# An Antibody Fv on the Face of a Hibiscus Cystatin Domain

## The starting complex

The target is a cystatin domain-containing protein from *Hibiscus syriacus*. Cystatins are best known as inhibitors of cysteine proteases.

Target sequence: MAKAELTIIALSMLAMLFTAVNGQAAGGITAIDAKTSKEAEELGRFAVEEYNKKGNQLQFEQVVQAAQQDTNYFLRIEASDKGEKKTFNTVVQVQSGKKEMLSFT

The binder is an antibody Fv, a heavy-chain variable domain (HC) paired with a light-chain variable domain (LC). Residues are numbered sequentially along each chain.

Starting design: VH: EVKLVESGGGLVKPGGSLKLSCTASGITLSDFTVSWVRQIPEKRLEWVASINKDGNTDYPDSVKGRFTISRDNVRNILYLQMSSLRSEDTALYYCARGVAFQYWGQGTLVTVSS VL: DIVMTQAAFSNPVTLGTSASISCRSTKSLLHLEGFNSLYWYLQKPGQSPQLLIYQNSIRASGVPDRFSSSGSGTDFTLRISRVEAEDVGVYYCAQTLQLPFTFGGGTKLEIK

Here is the predicted structure of the unmutated complex.
Amino acid sequence: MAKAELTIIALSMLAMLFTAVNGQAAGGITAIDAKTSKEAEELGRFAVEEYNKKGNQLQFEQVVQAAQQDTNYFLRIEASDKGEKKTFNTVVQVQSGKKEMLSFT
Amino acid sequence: EVKLVESGGGLVKPGGSLKLSCTASGITLSDFTVSWVRQIPEKRLEWVASINKDGNTDYPDSVKGRFTISRDNVRNILYLQMSSLRSEDTALYYCARGVAFQYWGQGTLVTVSS
Amino acid sequence: DIVMTQAAFSNPVTLGTSASISCRSTKSLLHLEGFNSLYWYLQKPGQSPQLLIYQNSIRASGVPDRFSSSGSGTDFTLRISRVEAEDVGVYYCAQTLQLPFTFGGGTKLEIK
């Protein structure tokens, strides 16, 4: 658990560094600062709300890591399930102001 | 309904030029990354150009300096200006929306031959 | 450049059985934990490619659930359960992790 999380974090940091070096290339992946982006927080809350509509009771905590490619936002989020903090991955698509959760795992 | 229609393909001699168009309906091209992808029939697909919503463009080395992607946001048309054409540029040229190439047109055939 | 490799033909399958199509990349396509920048397309005879699977995990709208995907990093598999005649065509994988964006050579699905 802790070792897997550290490995995942290291891979995510490497991917974000690679994205930053490549800049704003057409169609490239752009890192988002999860701690300061209000948009990432809004999308993370949206994803938890959508997941809860399927019979779950998660409480959104924060976005841990985020990236964007074109209209897709890739978010790693923390949420509490009956008081226990868990980490989830979600993809949210934003097109012309409309949001759609494509996956939540 | 999203619809992409390519046009402007044809026969051209090596060293020549050709401008392809992609007319879009059901979407606004300036809201998305849009791309040109080419295919020799029953052969490999090759990405050849993209333009994002901010107007940034990218190309593979095989066409860089010879092809220019552009977009007319008023008429909702994507273009590919091709110059210094070579026989290996012979292909069916598709326009496609998004980095996932989610929607494709039917393609327009470009033949570069003596 | 990231090279995407596919076998040119699948093992022939009987209608109603399962098929698997493999795709391999020369570099890991993982860009965040659980996120691979890998896409699957089907090109039916005489048609343009159509998107089947986003990020090796999400079926595109209208794609039946008999299409599924697995794998991560450099090895990816598309599985088609209960193969139907309309599934005939060439299946491509593609990566959009880094420029230039690249496609596999395609795998032709064959029916016995």

No binding was measured here: the structures and the effects described are both computed by a prediction model.

In the starting model, the HC covers the target's loop at Ala26 and Gly27 and the turn at Asp70 and Thr71. HC Thr33 hydrogen-bonds to Asp70, HC Asn56 and HC Asp58 reach the backbone of Gln24 and Ala26, and HC Val99 lies against Gly27, Gln69 and Asp70. The LC covers the neighboring strands. Its Phe35 sits among Phe74, Leu75, Asn89, Thr90 and Val91, Leu32 lies against Ala66, Ala67 and Phe74, and Glu33 forms a salt bridge with Arg76. Each variant below is compared with the parent sequence, meaning the best design so far.

## The CDR-H1 edge and the first light-chain loops

The first variant carries HC Phe32 to Tyr, in CDR-H1. With this edit the binder is predicted to be on par with the parent sequence, which stays unchanged. Phe32 packs against the target's Thr71 and Gln95; Tyr32 keeps only Thr71. The aromatic ring is retained, which may be why the lost contact costs so little.

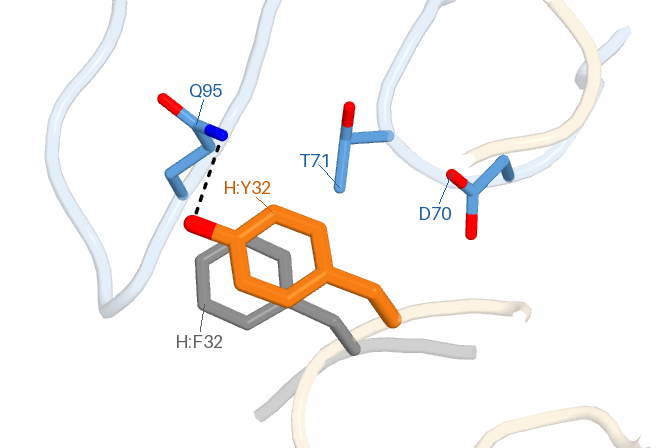
Close-up of HC Phe32 to Tyr near target residues Asp70, Thr71 and Gln95, with the old side chain in gray, the new one in orange and the target's residues in blue. These views use one predicted model apiece and draw its polar contacts as dashes; a bond that most other predictions lack is treated as absent in the text.

The next variant pairs LC Lys27 to Arg, in CDR-L1, with LC Leu97 to Ile, in CDR-L3. Placed in the parent sequence, the two edits leave predicted binding where it was, and neither is kept. Residue 27 has no steady target contact as Lys or as Arg, and residue 97 only grazes the target's Ile29 in either form. Both edits are also conservative, one keeping the positive charge and the other a nonpolar side chain of similar size.

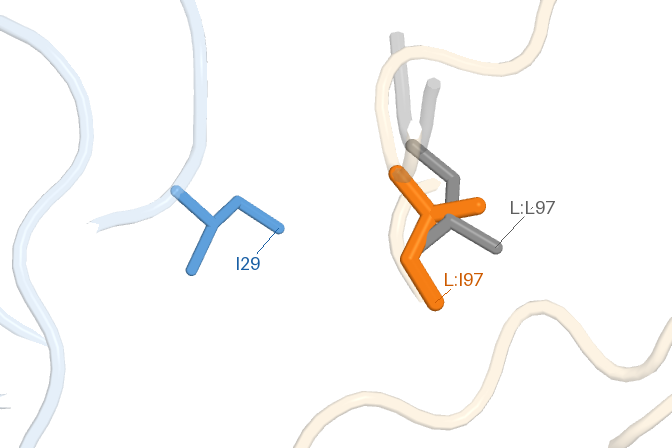
Close-up of LC Leu97 to Ile beside target residue Ile29.

LC Leu32 to Trp places a much larger side chain in CDR-L1. The model has this variant engaging the target less strongly than the parent sequence does, so the edit is dropped. Leu32 lies against the target's Ala66, Ala67 and Phe74, whereas Trp32 rests on Ala31 and Gln65. LC Tyr39 and LC Thr96 gain hydrogen bonds to Gln69, but LC Glu33 loses its salt bridge with Arg76 and LC Phe35 its contact with Asn89. Trp is probably too bulky for the space Leu occupies, and its neighbors are displaced.

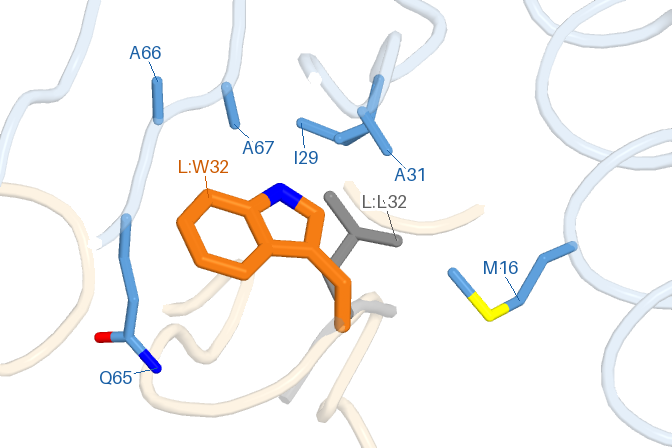
Close-up of LC Leu32 to Trp, with the old binder laid onto the new pose, near target residues Met16, Ile29, Ala31, Gln65, Ala66 and Ala67.

Another variant combines HC Gly98 to Lys, in CDR-H3, with LC Phe35 to Thr, in CDR-L1. Judged against the parent sequence, its predicted hold on the target is far looser, and the parent sequence stands. Before the edits, Gly98 only brushes Asp70, while Phe35 packs against Phe74, Leu75, Asn89, Thr90 and Val91. Afterwards the model cannot place either new side chain with confidence, so there are no reliable new contacts to compare. Replacing a large aromatic ring with a small polar group is a plausible cause, but Lys98 arrives at the same time and the two effects cannot be separated.

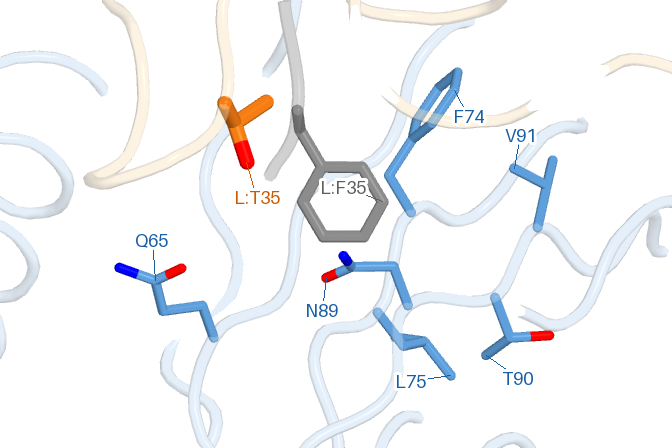
Close-up of LC Phe35 to Thr near target residues Gln65, Phe74, Leu75, Asn89, Thr90 and Val91.

## The light-chain framework side and CDR-L3

LC Tyr39 to Gln changes a residue at the end of CDR-L1. Were the binder to take on this edit, the expected result would be an improvement in binding, and Gln39 joins the parent sequence. The gain does not come from direct contact: Tyr39 only grazes the target's Gln69, and Gln39 has no steady contact at all. Elsewhere, HC Asn56 now packs against Gln24, and LC Tyr54 hydrogen-bonds to Asn72 and packs on Phe74. The smaller, non-aromatic side chain may let the surrounding residues settle closer, though the contacts do not show how.

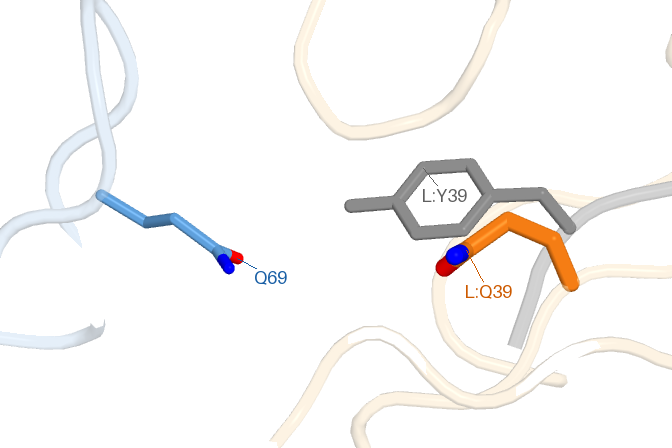
Close-up of LC Tyr39 to Gln near target residue Gln69.

LC Leu97 to Tyr returns to CDR-L3 with an aromatic side chain. Predicted affinity for this variant stays the same, and the edit is not kept. Tyr97, like Leu97, makes only marginal contact with the target's Ile29. This position is probably too far out for its side chain to matter much.

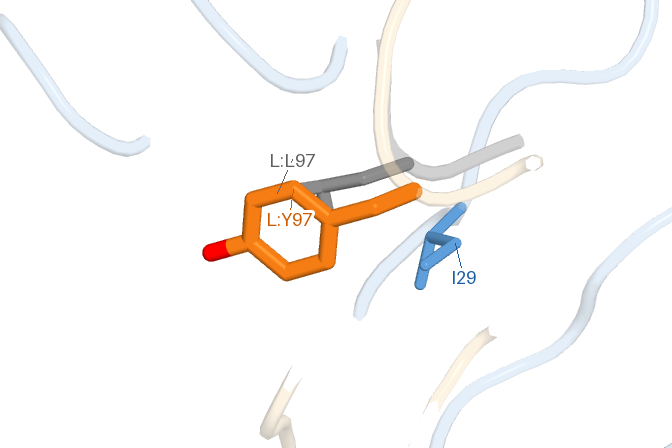
Close-up of LC Leu97 to Tyr beside target residue Ile29.

A double variant joins LC Tyr54 to Ser, in the framework, with LC Leu99 to Pro, in CDR-L3. The binder carrying both is likely on par with the parent sequence, which remains in place. This is surprising from the contacts alone. Tyr54 gives up its hydrogen bond to Asn72 and its packing on Asn72 and Phe74, Leu99 gives up Ala25, and HC Asn56 no longer packs on Gln24. The one gain is a backbone hydrogen bond from HC Val99 to Asp70, which may offset part of the loss.

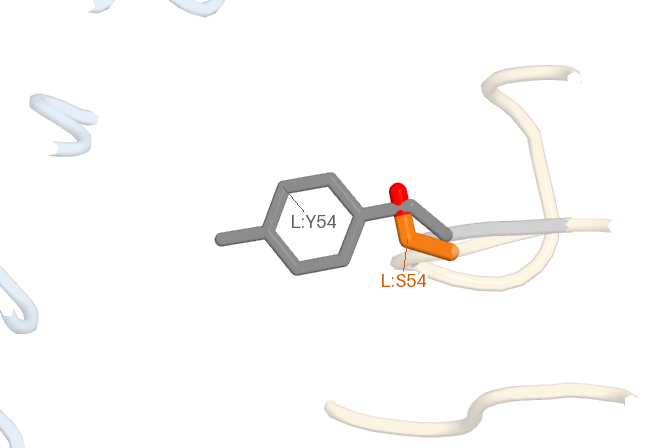
Close-up of LC Tyr54 to Ser, with the old binder laid onto the new pose and no target residue close enough to be drawn.

## Both chains across the loop and strands

The next variant combines HC Val99 to Leu, in CDR-H3, with LC Glu33 to Gly, in CDR-L1. Placed in the parent sequence, the pair shifts predicted binding unfavorably, and neither edit is carried forward. Leu99 still packs on Gln69 and Asp70, exchanges Gly27 for Gly28 and gains a backbone hydrogen bond to Asp70. Gly33 has no charge to offer Arg76, so the salt bridge disappears. The whole pose shifts, and HC Asn52 and HC Asn56 lose their contacts with Ala26 and Gln24. The missing charge pair is a likely contributor, but the variant does not isolate it.

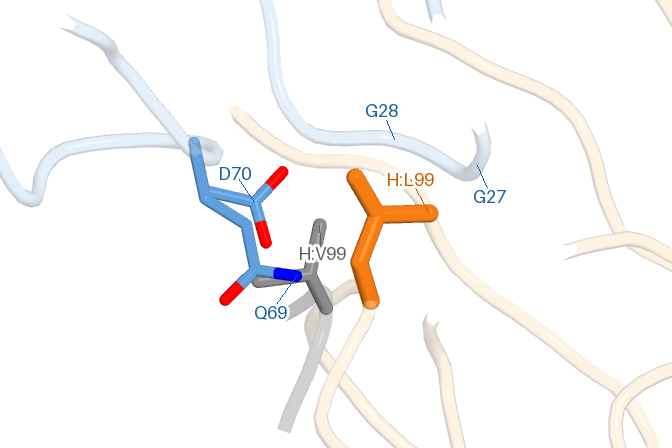
Close-up of HC Val99 to Leu near target residues Gly27, Gly28, Gln69 and Asp70.

LC Leu32 to Met, in CDR-L1, is tried together with LC Thr96 to Ser, in CDR-L3. The model has this variant engaging the target more strongly than the parent sequence does, and both edits are adopted. Met32 keeps Gln65, Ala66 and Phe74, and trades Ala67 for Arg76. Ser96 makes the same backbone hydrogen bond to Gln69 that Thr96 made. The longer, flexible Met may explain the added reach to Arg76, although the credit belongs formally to the pair.

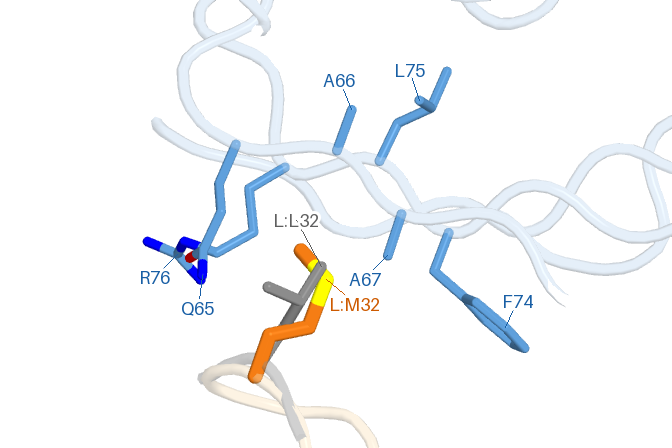
Close-up of LC Leu32 to Met near target residues Gln65, Ala66, Ala67, Phe74, Leu75 and Arg76.

HC Ser50 to Lys and LC Gln55 to Asn, both in second CDR loops, come next. Judged against the parent sequence, this variant's predicted hold is looser, and both edits are set aside. Ser50 lightly touches Ala26, and Lys50 has no steady contact. Gln55 packs on Phe74, while the shorter Asn55 only skims Phe74 and Val91. HC Asn52 also loses Ala26, and HC Val99 loses Gly27. A long, charged Lys may suit the small residues of this loop poorly, but the shortened LC residue could share the blame.

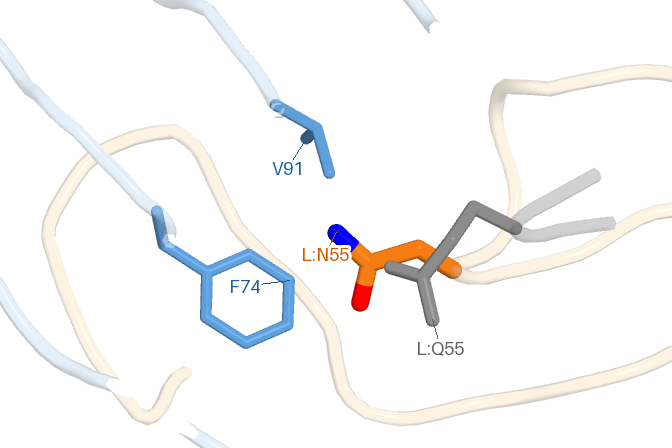
Close-up of LC Gln55 to Asn near target residues Phe74 and Val91.

The following variant pairs HC Asn56 to Phe, in CDR-H2, with LC Phe35 to Tyr, in CDR-L1. Were the binder to take on both, the expected result would be a loss of binding, so the parent sequence is retained. Phe56 packs on Gln24 but cannot make the side-chain hydrogen bond that Asn56 makes to that residue's backbone. Tyr35 keeps Phe74, Asn89 and Val91, and its side chain gains hydrogen bonds to the backbone of Leu75 and Thr90. Since Tyr35 appears well engaged, the bond lost at HC 56 is one candidate cause, but the contacts do not settle the matter.

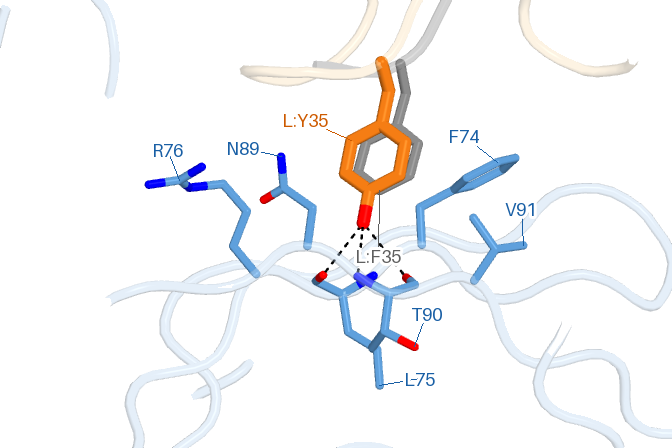
Close-up of LC Phe35 to Tyr near target residues Phe74, Leu75, Arg76, Asn89, Thr90 and Val91.

## CDR-H1 and CDR-L1 around Asp70 and Phe74

HC Thr33 to Val, in CDR-H1, is combined with LC Ser37 to Ile, in CDR-L1. Predicted affinity for this variant goes up, and both edits enter the parent sequence. Val33 loses the side-chain hydrogen bond to Asp70 but keeps the backbone one, and it packs on Gly27 and Asp70. Ser37 barely meets the target, whereas Ile37 packs on Ile29 and Phe74. Some contacts are lost: HC Asp31 to the target's Ser96, LC Phe35 to Leu75, and LC Tyr54 to Phe74. The added nonpolar surface probably outweighs them, but the share owed to each edit is unknown.

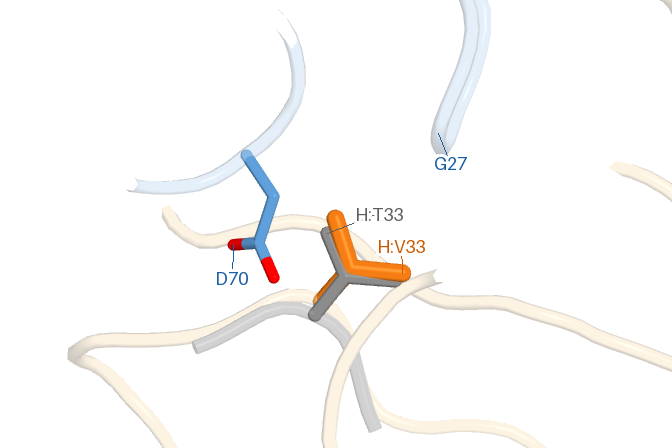
Close-up of HC Thr33 to Val near target residues Gly27 and Asp70.

Two CDR-L1 edits then come together, LC His31 to Leu and LC Phe35 to Asn. The resulting binder is likely poorer than the parent sequence, and neither edit is retained. Leu31 packs on Ile29 and Phe74 just as His31 does. Asn35 keeps Phe74 but loses Asn89, Thr90 and Val91. LC Gln55 gains Phe74, while LC Ile37 loses Ile29 and LC Tyr54 its hydrogen bond to Asn72. A small polar side chain probably cannot fill the space of the Phe ring, though the His31 edit is not tested separately.

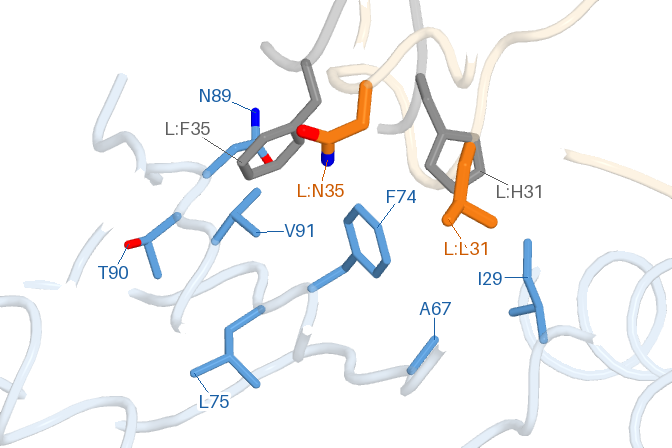
Close-up of LC Phe35 to Asn and LC His31 to Leu near target residues Ile29, Ala67, Phe74, Leu75, Asn89, Thr90 and Val91.

LC Ser96 to Ala, in CDR-L3, removes a hydroxyl. Placed in the parent sequence, the edit leaves predicted binding where it was, and Ser96 stays. The backbone hydrogen bond to the target's Gln69 is present with either residue. Because the side chain takes no part in that bond, its loss would be expected to matter little.

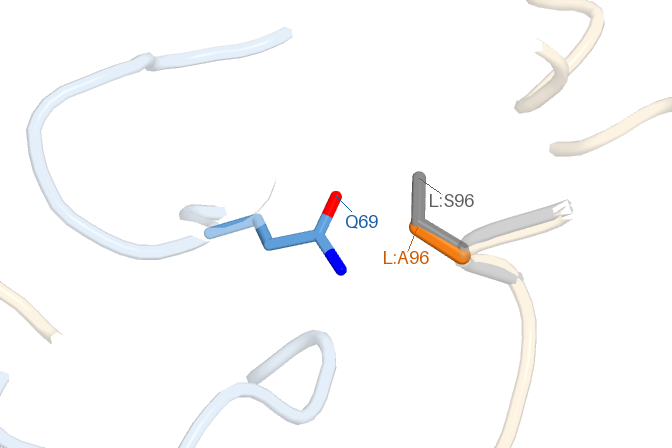
Close-up of LC Ser96 to Ala near target residue Gln69.

HC Phe32 to Tyr appears again, now in the improved parent sequence. The model has this variant engaging the target as strongly as the parent sequence does, and Phe32 is kept. This time Tyr32 holds both Thr71 and Gln95 and adds a hydrogen bond to Gln95. That bond may bring little net gain because the hydroxyl must give up water to form it.

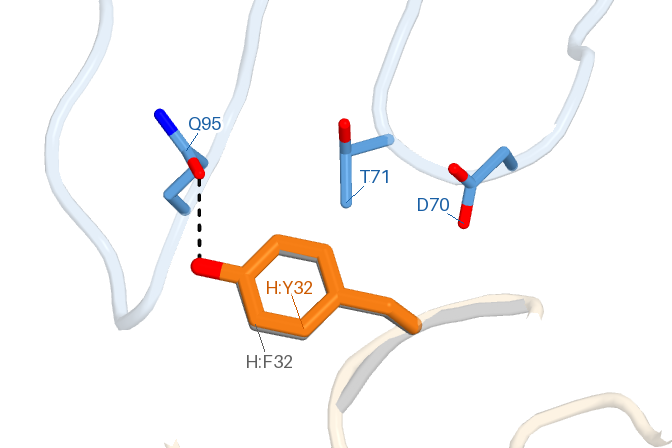
Close-up of HC Phe32 to Tyr in the later parent sequence, near target residues Asp70, Thr71 and Gln95.

LC Phe35 to Leu changes the central CDR-L1 residue alone. Judged against the parent sequence, this variant's predicted hold is far looser, and the edit is rejected. Leu35 keeps Phe74 but loses Asn89, Thr90 and Val91, and LC Met32 lets go of Ala66 and Arg76. New contacts appear from HC Asp31 to the target's Ser96, LC Glu33 to Asn89 and LC Gln55 to Phe74, but they do not compensate. Leu is nonpolar like Phe, so the deficit probably lies in its smaller size and missing aromatic ring.

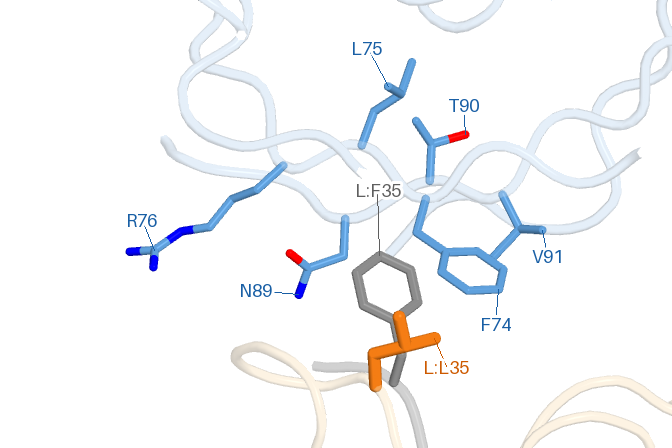
Close-up of LC Phe35 to Leu near target residues Phe74, Leu75, Arg76, Asn89, Thr90 and Val91.

## The final complex

The best design is the last parent sequence, which carries HC Thr33 to Val and LC Leu32 to Met, Ser37 to Ile, Tyr39 to Gln and Thr96 to Ser. It is predicted to bind far better than the starting design, with a confidently modelled interface.

Final design: VH: EVKLVESGGGLVKPGGSLKLSCTASGITLSDFVVSWVRQIPEKRLEWVASINKDGNTDYPDSVKGRFTISRDNVRNILYLQMSSLRSEDTALYYCARGVAFQYWGQGTLVTVSS VL: DIVMTQAAFSNPVTLGTSASISCRSTKSLLHMEGFNILQWYLQKPGQSPQLLIYQNSIRASGVPDRFSSSGSGTDFTLRISRVEAEDVGVYYCAQSLQLPFTFGGGTKLEIK

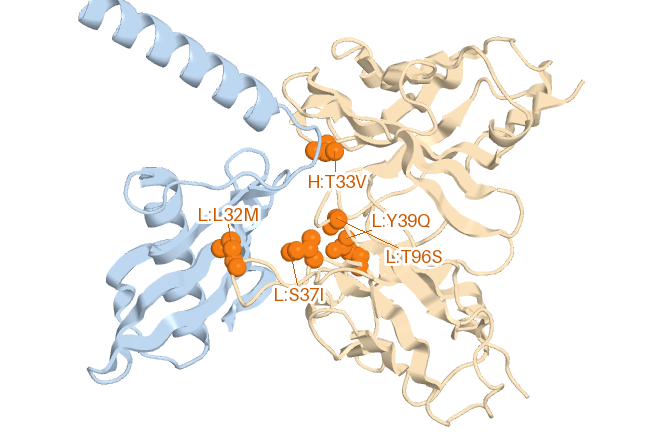
The whole final complex, with the target in pale blue, the binder in pale orange and the side chains that differ from the start as orange spheres.

## What this target wants from a binder

The predictions favor a large aromatic side chain at LC 35, facing Phe74, Asn89, Thr90 and Val91. Leu alone is far worse there, and the variants with Thr, Asn or Tyr also fall, each alongside a second edit. Beside it, LC 32 favors a slim nonpolar residue, with Met preferred in company with Ser96, and Trp is best avoided. LC 37 appears to favor Ile against Ile29 and Phe74, and HC 33 appears to accept Val beside Asp70, though these two were tested only together.

An acidic residue at LC 33 suits the positive charge of Arg76, and Asn at HC 56 suits the backbone of Gln24; the evidence for both comes from paired edits. At LC 39, Gln is favored over Tyr. Some positions are forgiving: HC 32 takes Phe or Tyr, LC 97 tolerates Ile or Tyr, and LC 96 needs only its backbone bond to Gln69, so Ala serves as well as Ser. Lys at HC 50 or HC 98, near the Ala26 loop and Asp70, is a risk to treat with caution, since each was seen only in a losing pair.